# Side-chain swaps in a minibinder against a YceI-like domain

The binder covered a largely nonpolar surface on its target, a lipid/polyisoprenoid-binding YceI-like domain-containing protein from Cytophagales. The surface consisted of a short helix, its flanking loops and a smaller patch to one side. All structures and binding effects reported here were computed, and none was measured in the laboratory.

Target sequence: MPADLLMIVMTQKSKTNTIKTWEVKTASIRFKIKNAGIPVSGTLQGFEGNVQFDPDNLAESSLEGSVTANSIDTANAMRDFHLRMPDYFRAAKFPTITMKSTHITEQSSGSFTGKFDITIKGKTKSLKIPFSFENQVFKAQFDLNRLDFGVGGRSFVLSNTVKVALEIEVE

Starting binder, 76 residues: DILKPAESLLAQLKGLGYSDANPDYRDTKNRVEDIIARLRAATPEERARLSAEKPDEPLRLYRQYQKLFVAKIAEQ

Modelled complex:
Amino acid sequence: MPADLLMIVMTQKSKTNTIKTWEVKTASIRFKIKNAGIPVSGTLQGFEGNVQFDPDNLAESSLEGSVTANSIDTANAMRDFHLRMPDYFRAAKFPTITMKSTHITEQSSGSFTGKFDITIKGKTKSLKIPFSFENQVFKAQFDLNRLDFGVGGRSFVLSNTVKVALEIEVE
Amino acid sequence: DILKPAESLLAQLKGLGYSDANPDYRDTKNRVEDIIARLRAATPEERARLSAEKPDEPLRLYRQYQKLFVAKIAEQ
Repeated sequence: MPADLLMIVMTQKSKTNTIKTWEVKTASIRFKIKNAGIPVSGTLQGFEGNVQFDPDNLAESSLEGSVTANSIDTANAMRDFHLRMPDYFRAAKFPTITMKSTHITEQSSGSFTGKFDITIKGKTKSLKIPFSFENQVFKAQFDLNRLDFGVGGRSFVLSNTVKVALEIEVE
Repeated sequence: DILKPAESLLAQLKGLGYSDANPDYRDTKNRVEDIIARLRAATPEERARLSAEKPDEPLRLYRQYQKLFVAKIAEQ
């Protein structure tokens, strides 16, 4: 085998076998929704991530994360109880909410767009989500339509749009 | 356990600014108070069982609260 071809093969094999896996240090998953025009804020906990990310090798990069549906916290015990019920998250049957990248492109240095499969209440929807990776922190803000996932019914007072903010620090 | 949710609901009802002169408010408040009293008298095992088997009554009362909430907002 010519030396140049051997070097190319060895270089490609090494890159494929050594894509960096990042450990999650901290995670903040927040959301906002309007109820009768009044903002309701909440958080989700129990984040577990599988973060394989190299800005110079996006084709081999993979971003996955999950949170525990039962962890929903809107600072209102009655609302949180209702959100866990079958009409909303049905958390007893669907204990995790997940997000998995299928395609990642770079927009500019430190700025990316990812196509993500998001699964809530057993329903999966694909969204294009802009995100940043700077100083070992992933940040994203995006909107979801709760009706796409069957989270609550049509309502005159509860907005369909949920605003999501993610901040995931890795090391 | 539905005790903390029921207590949360009572606080929200009382925060709306209705009085006992409003029959829908009074009836909803009294029913929530009755649930809280029953739950406080129950053993922890009985409360867990009630939470698993009969979530319907607190959820019905929560829907009544939501109607009162919307009506109050509409009043400005």

The target helix presented A77, M78, R79, F81 and H82, flanked by N76 and M85. The binder met this stretch with I2 near its N-terminus, P5, S8, L9 and Q12 in helix 1, and P55, L59 and Y62 in helix 3. Farther along helix 3, its F69 and V70 reached target I38 and V157. Each mutant was built on, and compared with, the best design so far, called the baseline.

## 1. D24→T + P55→Q

D24→T + P55→Q was a predicted improvement. Position 24, in binder helix 2, had no stable contact with the target as either aspartate or threonine. At position 55, glutamine lay against target F81, as proline had. The contacts did not explain the gain, and neither swap could be credited alone. Both were carried forward. In this new baseline, binder F69 rested on target A36.

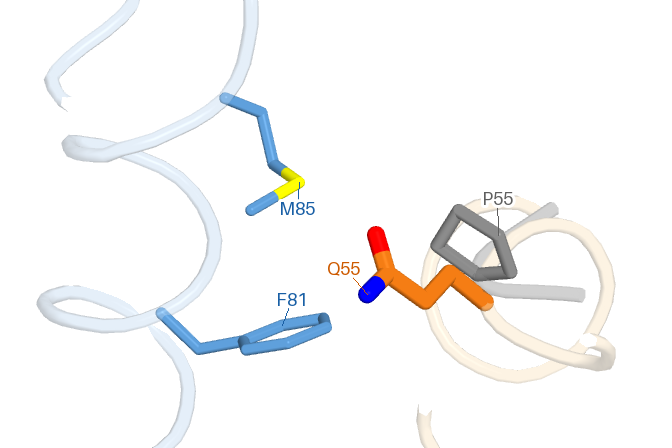
P55→Q beside target F81 and M85, with the old side chain in gray, the new one in orange and target residues in blue. In every panel, a dashed line is a polar contact in that particular model; the discussion ignores those that don't recur across predictions.

## 2. F69→Y

Introduced into this binder, F69→Y was a large predicted setback for binding. The phenylalanine had packed against target A36, whereas tyrosine only grazed I38. A new contact between binder P58 and target M78 did not compensate. Tyrosine differs only by a hydroxyl, which may have been hard to accommodate on this nonpolar patch. The baseline was kept.

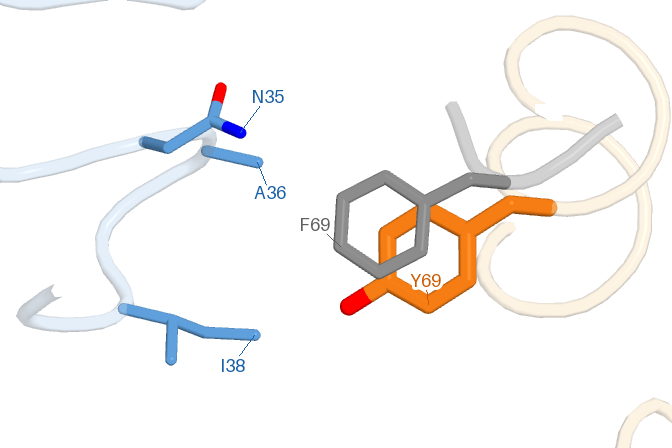
F69→Y with target N35, A36 and I38.

## 3. Y62→N

Y62→N gave a predicted affinity that was severely compromised, and it was discarded. The tyrosine ring in binder helix 3 had lain against target M78 and H82, but the mutant could not be placed on the target with confidence. Asparagine is short and polar, and probably could not replace the broad face that the ring offered to those side chains.

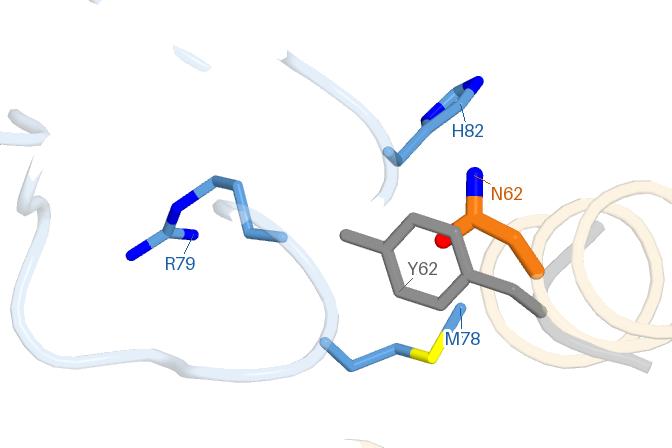
Y62→N laid onto the baseline's pose, with target M78, R79 and H82.

## 4. I2→F + P58→S

I2→F + P58→S was a large loss for predicted binding. Binder I2 had contacted target F81, and phenylalanine reached M78 as well. Serine at 58, like proline, only brushed M78. Elsewhere, binder S8 lost its packing on M78 and its hydrogen bond to that residue's backbone, while Q55 lost F81. The larger ring may have displaced its neighbors, although the serine could also have contributed. Neither swap was retained.

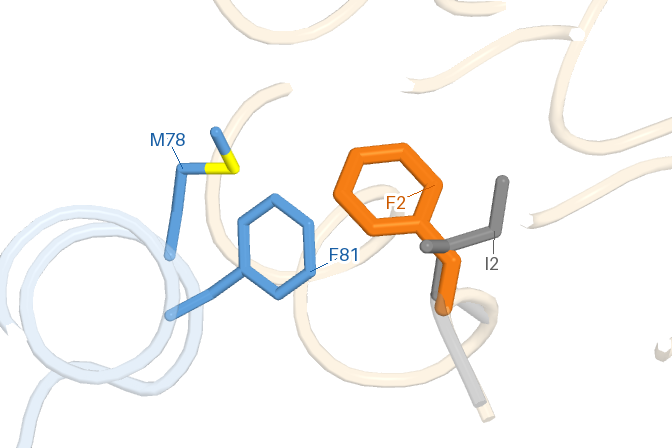
I2→F with target M78 and F81.

## 5. L9→I + Y62→W

The L9→I + Y62→W mutant was predicted to be a much weaker binder than the baseline. Isoleucine kept the contact of binder L9 with target M78. Tryptophan kept those of Y62 with M78 and H82, reached R79 and formed a hydrogen bond to H82. Binder P58 also settled against M78, but Q55 came away from F81. The added contacts did not account for the result; the bulkier ring or the β-branched isoleucine may have strained the fit. The pair was dropped.

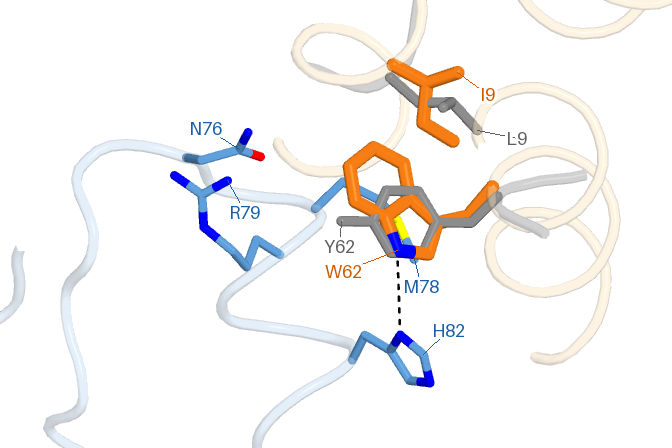
L9→I + Y62→W with target N76, M78, R79 and H82.

## 6. L9→V + P58→I

With L9→V + P58→I, binding was expected to be about unchanged. Valine, though shorter than leucine, still packed against target M78. Isoleucine at 58 skimmed M78 and F81, little more than proline had done, and binder F69 lost its contact with target A36. Both swaps preserved nonpolar character, so each may have been tolerated, or their effects may have canceled. The baseline stood.

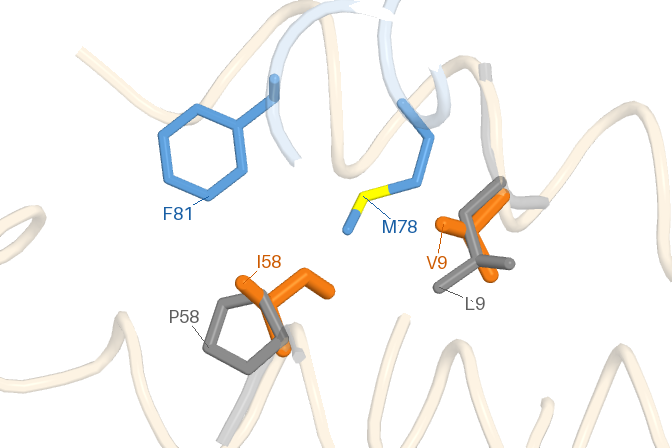
L9→V + P58→I with target M78 and F81.

## 7. Q12→A + F69→K

Q12→A + F69→K was a major predicted setback, and no reliable bound arrangement emerged. Binder Q12 had hydrogen-bonded to target N76, which an alanine side chain cannot do. F69 had rested on target A36, and lysine brought a charge to that nonpolar site. Either change could have undermined the interface, and neither was carried forward.

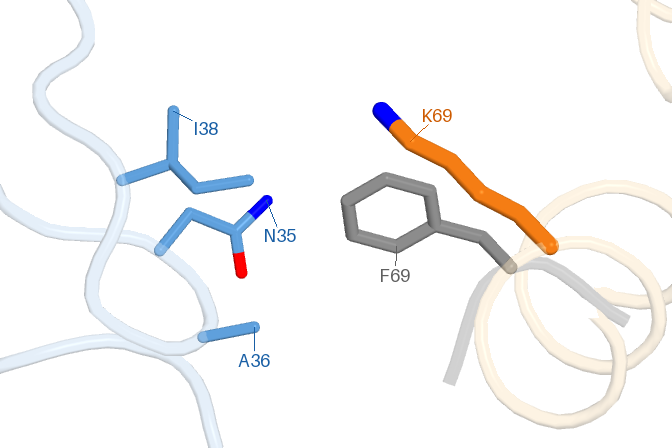
F69→K with target N35, A36 and I38.

## 8. V70→A + I73→M

In this binder, V70→A + I73→M was predicted to set binding back sharply. Both positions lay late in helix 3. Valine had packed against target V157, which the smaller alanine scarcely reached. Methionine at 73 remained as marginal to target A36 and I38 as isoleucine had been. Lost nonpolar packing at V157 was a plausible cause, but it was not isolated from the second swap. The mutant was set aside.

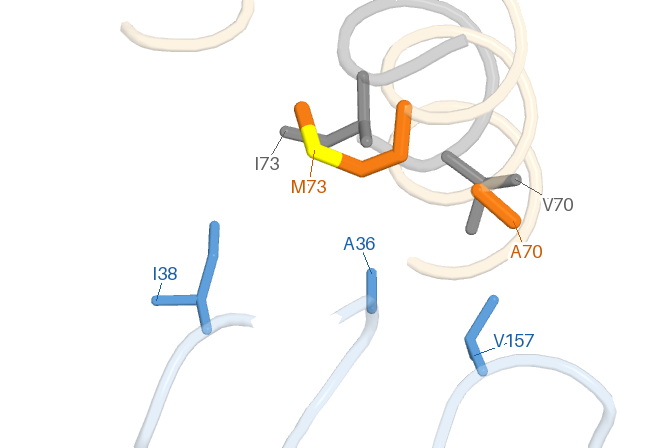
V70→A + I73→M with target A36, I38 and V157.

## 9. P5→D

Introduced into the binder, P5→D greatly compromised the computed affinity. The proline, early in helix 1, had nestled against target A77, M78 and F81, whereas the mutant had no dependable position on the target. Burying a carboxylate among these nonpolar side chains would cost it its surrounding water, and the rigidity of the proline ring was lost too. Proline was retained.

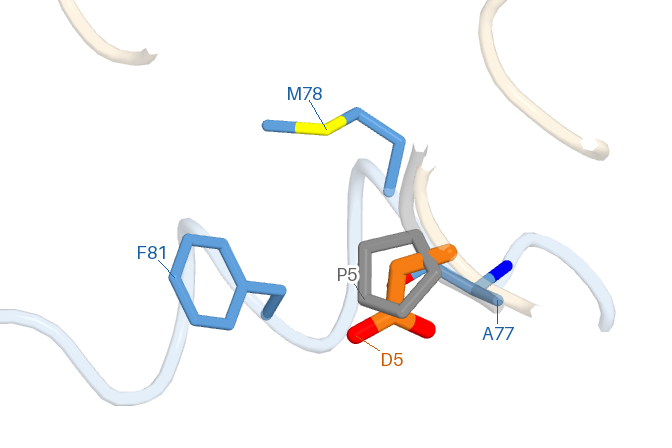
P5→D laid onto the baseline's pose, with target A77, M78 and F81.

## 10. P5→Y

P5→Y amounted to a heavy predicted loss for binding and was not adopted. Proline's contacts with target A77, M78 and F81 again gave way to an uncertain placement. Tyrosine offered ample nonpolar surface but was probably too large for the space. Together with the aspartate result, this suggested that the site suited a compact, nonpolar and perhaps rigid residue.

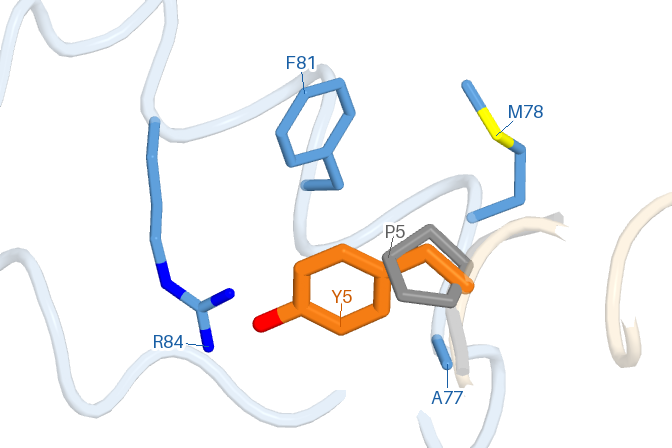
P5→Y laid onto the baseline's pose, with target A77, M78, F81 and R84.

## 11. Y62→R

The Y62→R mutant was modeled as a far weaker binder than the baseline, which stayed in place. Tyrosine had covered target M78 and H82, but with arginine the complex could not be modeled confidently. Arginine had the length that asparagine lacked, yet it was flexible and would have placed a positive charge near target R79. Reach alone therefore seemed insufficient to replace the neutral aromatic ring.

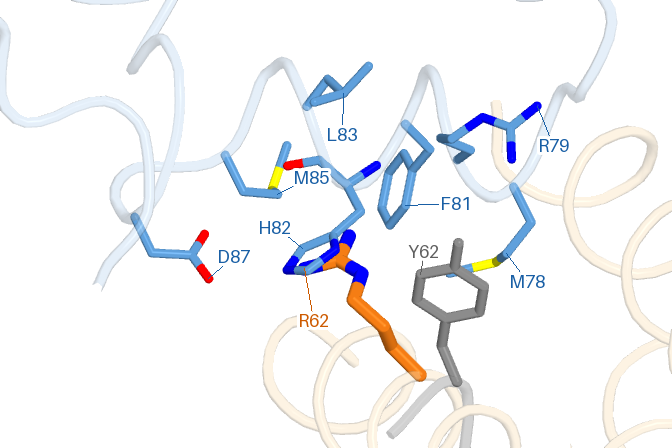
Y62→R laid onto the baseline's pose, with target residues including M78, R79, H82 and D87.

## 12. L59→M

With L59→M, binding to the target was expected to be compromised. Both side chains, projecting from binder helix 3, packed against target F81, H82 and M85, so the contacts left the decline unexplained. Branched leucine may have filled the space more snugly, or paid less to become ordered than the flexible methionine. Leucine was kept.

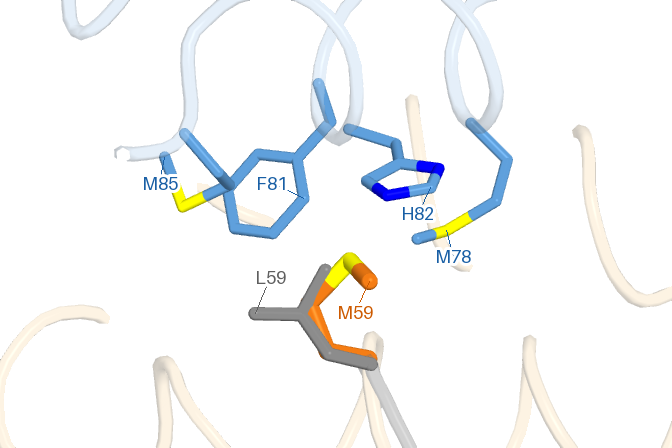
L59→M with target M78, F81, H82 and M85.

## 13. P58→L

P58→L was a predicted improvement. Proline had only brushed target M78, whereas leucine packed against it, although binder F69 lost its contact with target A36. The longer nonpolar side chain probably helped enclose the methionine, and removing a proline may also have steadied helix 3. Isoleucine here, paired with L9→V, had made only slight contact, so side-chain shape appeared to matter. This mutant became the baseline.

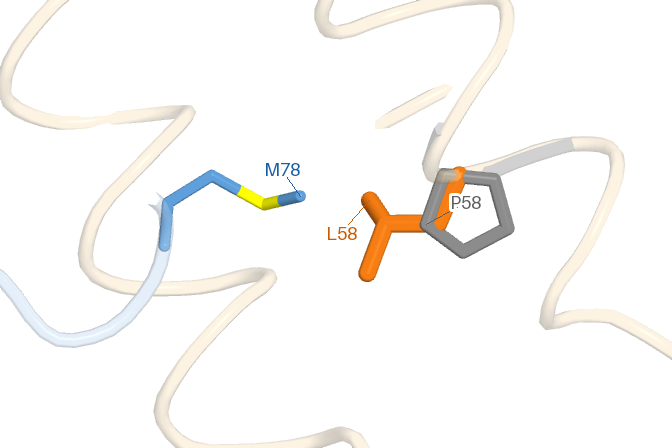
P58→L with target M78.

## 14. L58→G

Introduced into the new baseline, L58→G was a severe setback for predicted binding. The leucine's packing on target M78 was removed, and the mutant could not be positioned reliably. Because proline had supported a bound arrangement with little contact here, lost packing was probably only part of the cause. The flexibility of glycine may also have loosened helix 3. L58 was retained.

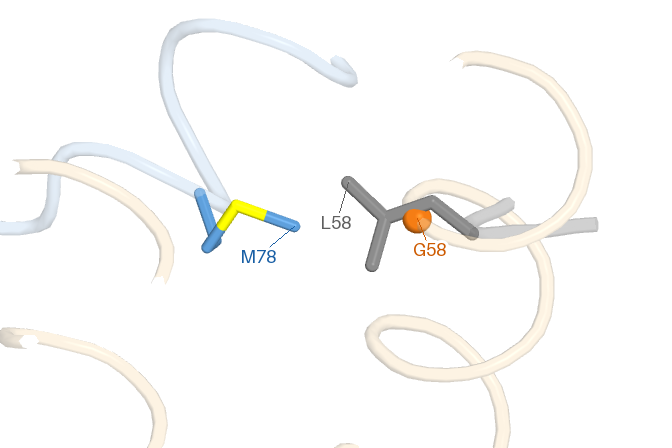
L58→G with target M78.

## 15. I2→Y

I2→Y gave a reduced predicted affinity and was not carried forward. In the binder's N-terminal loop, tyrosine leaned on target F81 just as isoleucine had, so the contacts offered no clear explanation. The result was consistent with the earlier phenylalanine mutant, which had carried a second swap, and suggested that an aliphatic side chain fitted here better than a large ring.

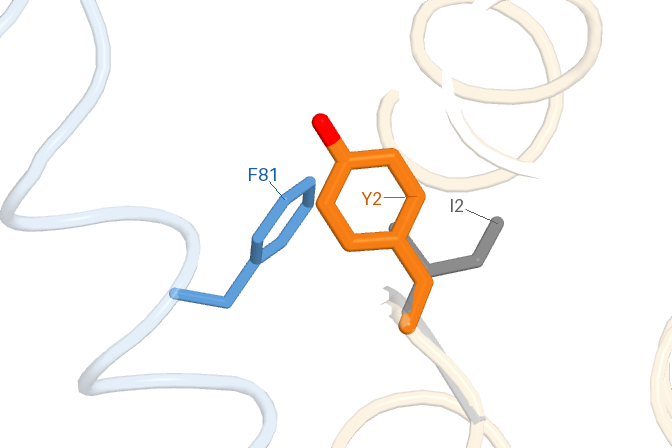
I2→Y with target F81.

## 16. S8→P + F69→Y

S8→P + F69→Y registered as a large predicted loss for binding. Binder S8 had hydrogen-bonded to target N76 and the M78 backbone while packing on A77 and M78. Proline lost those bonds and only grazed A77 and M78, and binder P5 lost A77. At position 69, light contact with target A36 and I38 shrank to I38 alone. Proline lacks a hydroxyl and may have distorted helix 1, but F69→Y had been harmful by itself, so the shares could not be separated. Neither swap was kept.

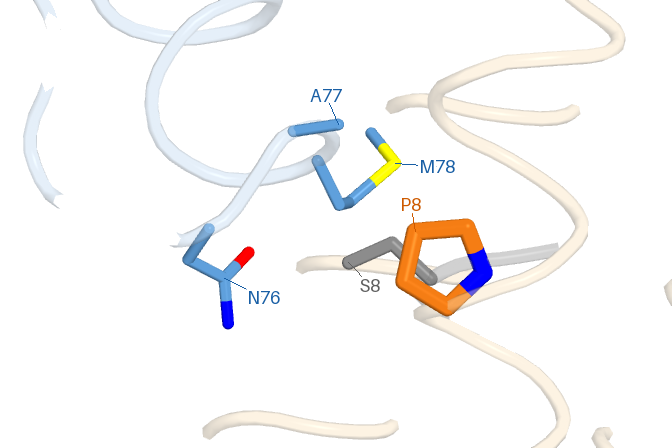
S8→P with target N76, A77 and M78.

## Final design

The best design was mutant 13, which carried D24→T + P55→Q + P58→L. It was predicted to bind far better than the starting binder, and its interface was modeled with confidence.

Final sequence: DILKPAESLLAQLKGLGYSDANPTYRDTKNRVEDIIARLRAATPEERARLSAEKQDELLRLYRQYQKLFVAKIAEQ

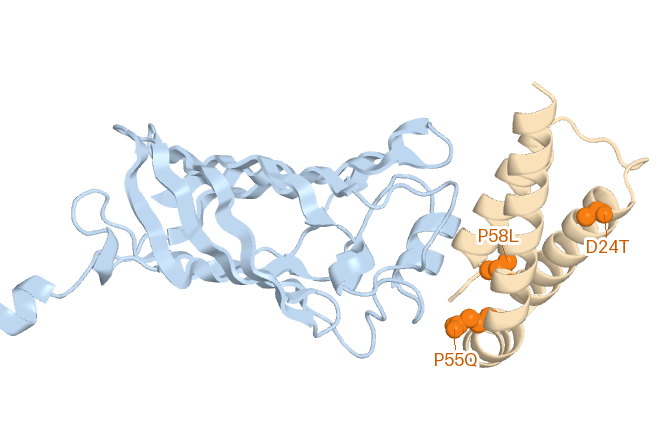
The final complex, with the target in pale blue, the binder in pale orange and side chains that differ from the start as orange spheres.

## What the predictions favored

The predictions favored close nonpolar packing around target M78 and F81. On the binder, this meant compact proline at 5, aliphatic residues at 2 and 9, leucine at 58 and 59, and tyrosine at 62 across target M78 and H82. Glutamine at 55 also lay against F81, though its benefit was never separated from that of T24. Binder S8 and Q12 supplied hydrogen bonds to target N76, and S8 another to the M78 backbone; these appeared worth preserving, although each residue was changed only in a double mutant. At the periphery, phenylalanine was preferred at 69 and, less certainly, valine at 70.

The changes to avoid were charged residues at 5 or 62, a short polar residue at 62, large rings at 2 or 5, glycine at 58, methionine at 59 and tyrosine at 69. Extra bulk and extra contacts did not reliably raise predicted affinity, and the target appeared to favor side chains that matched the available space without displacing their neighbors.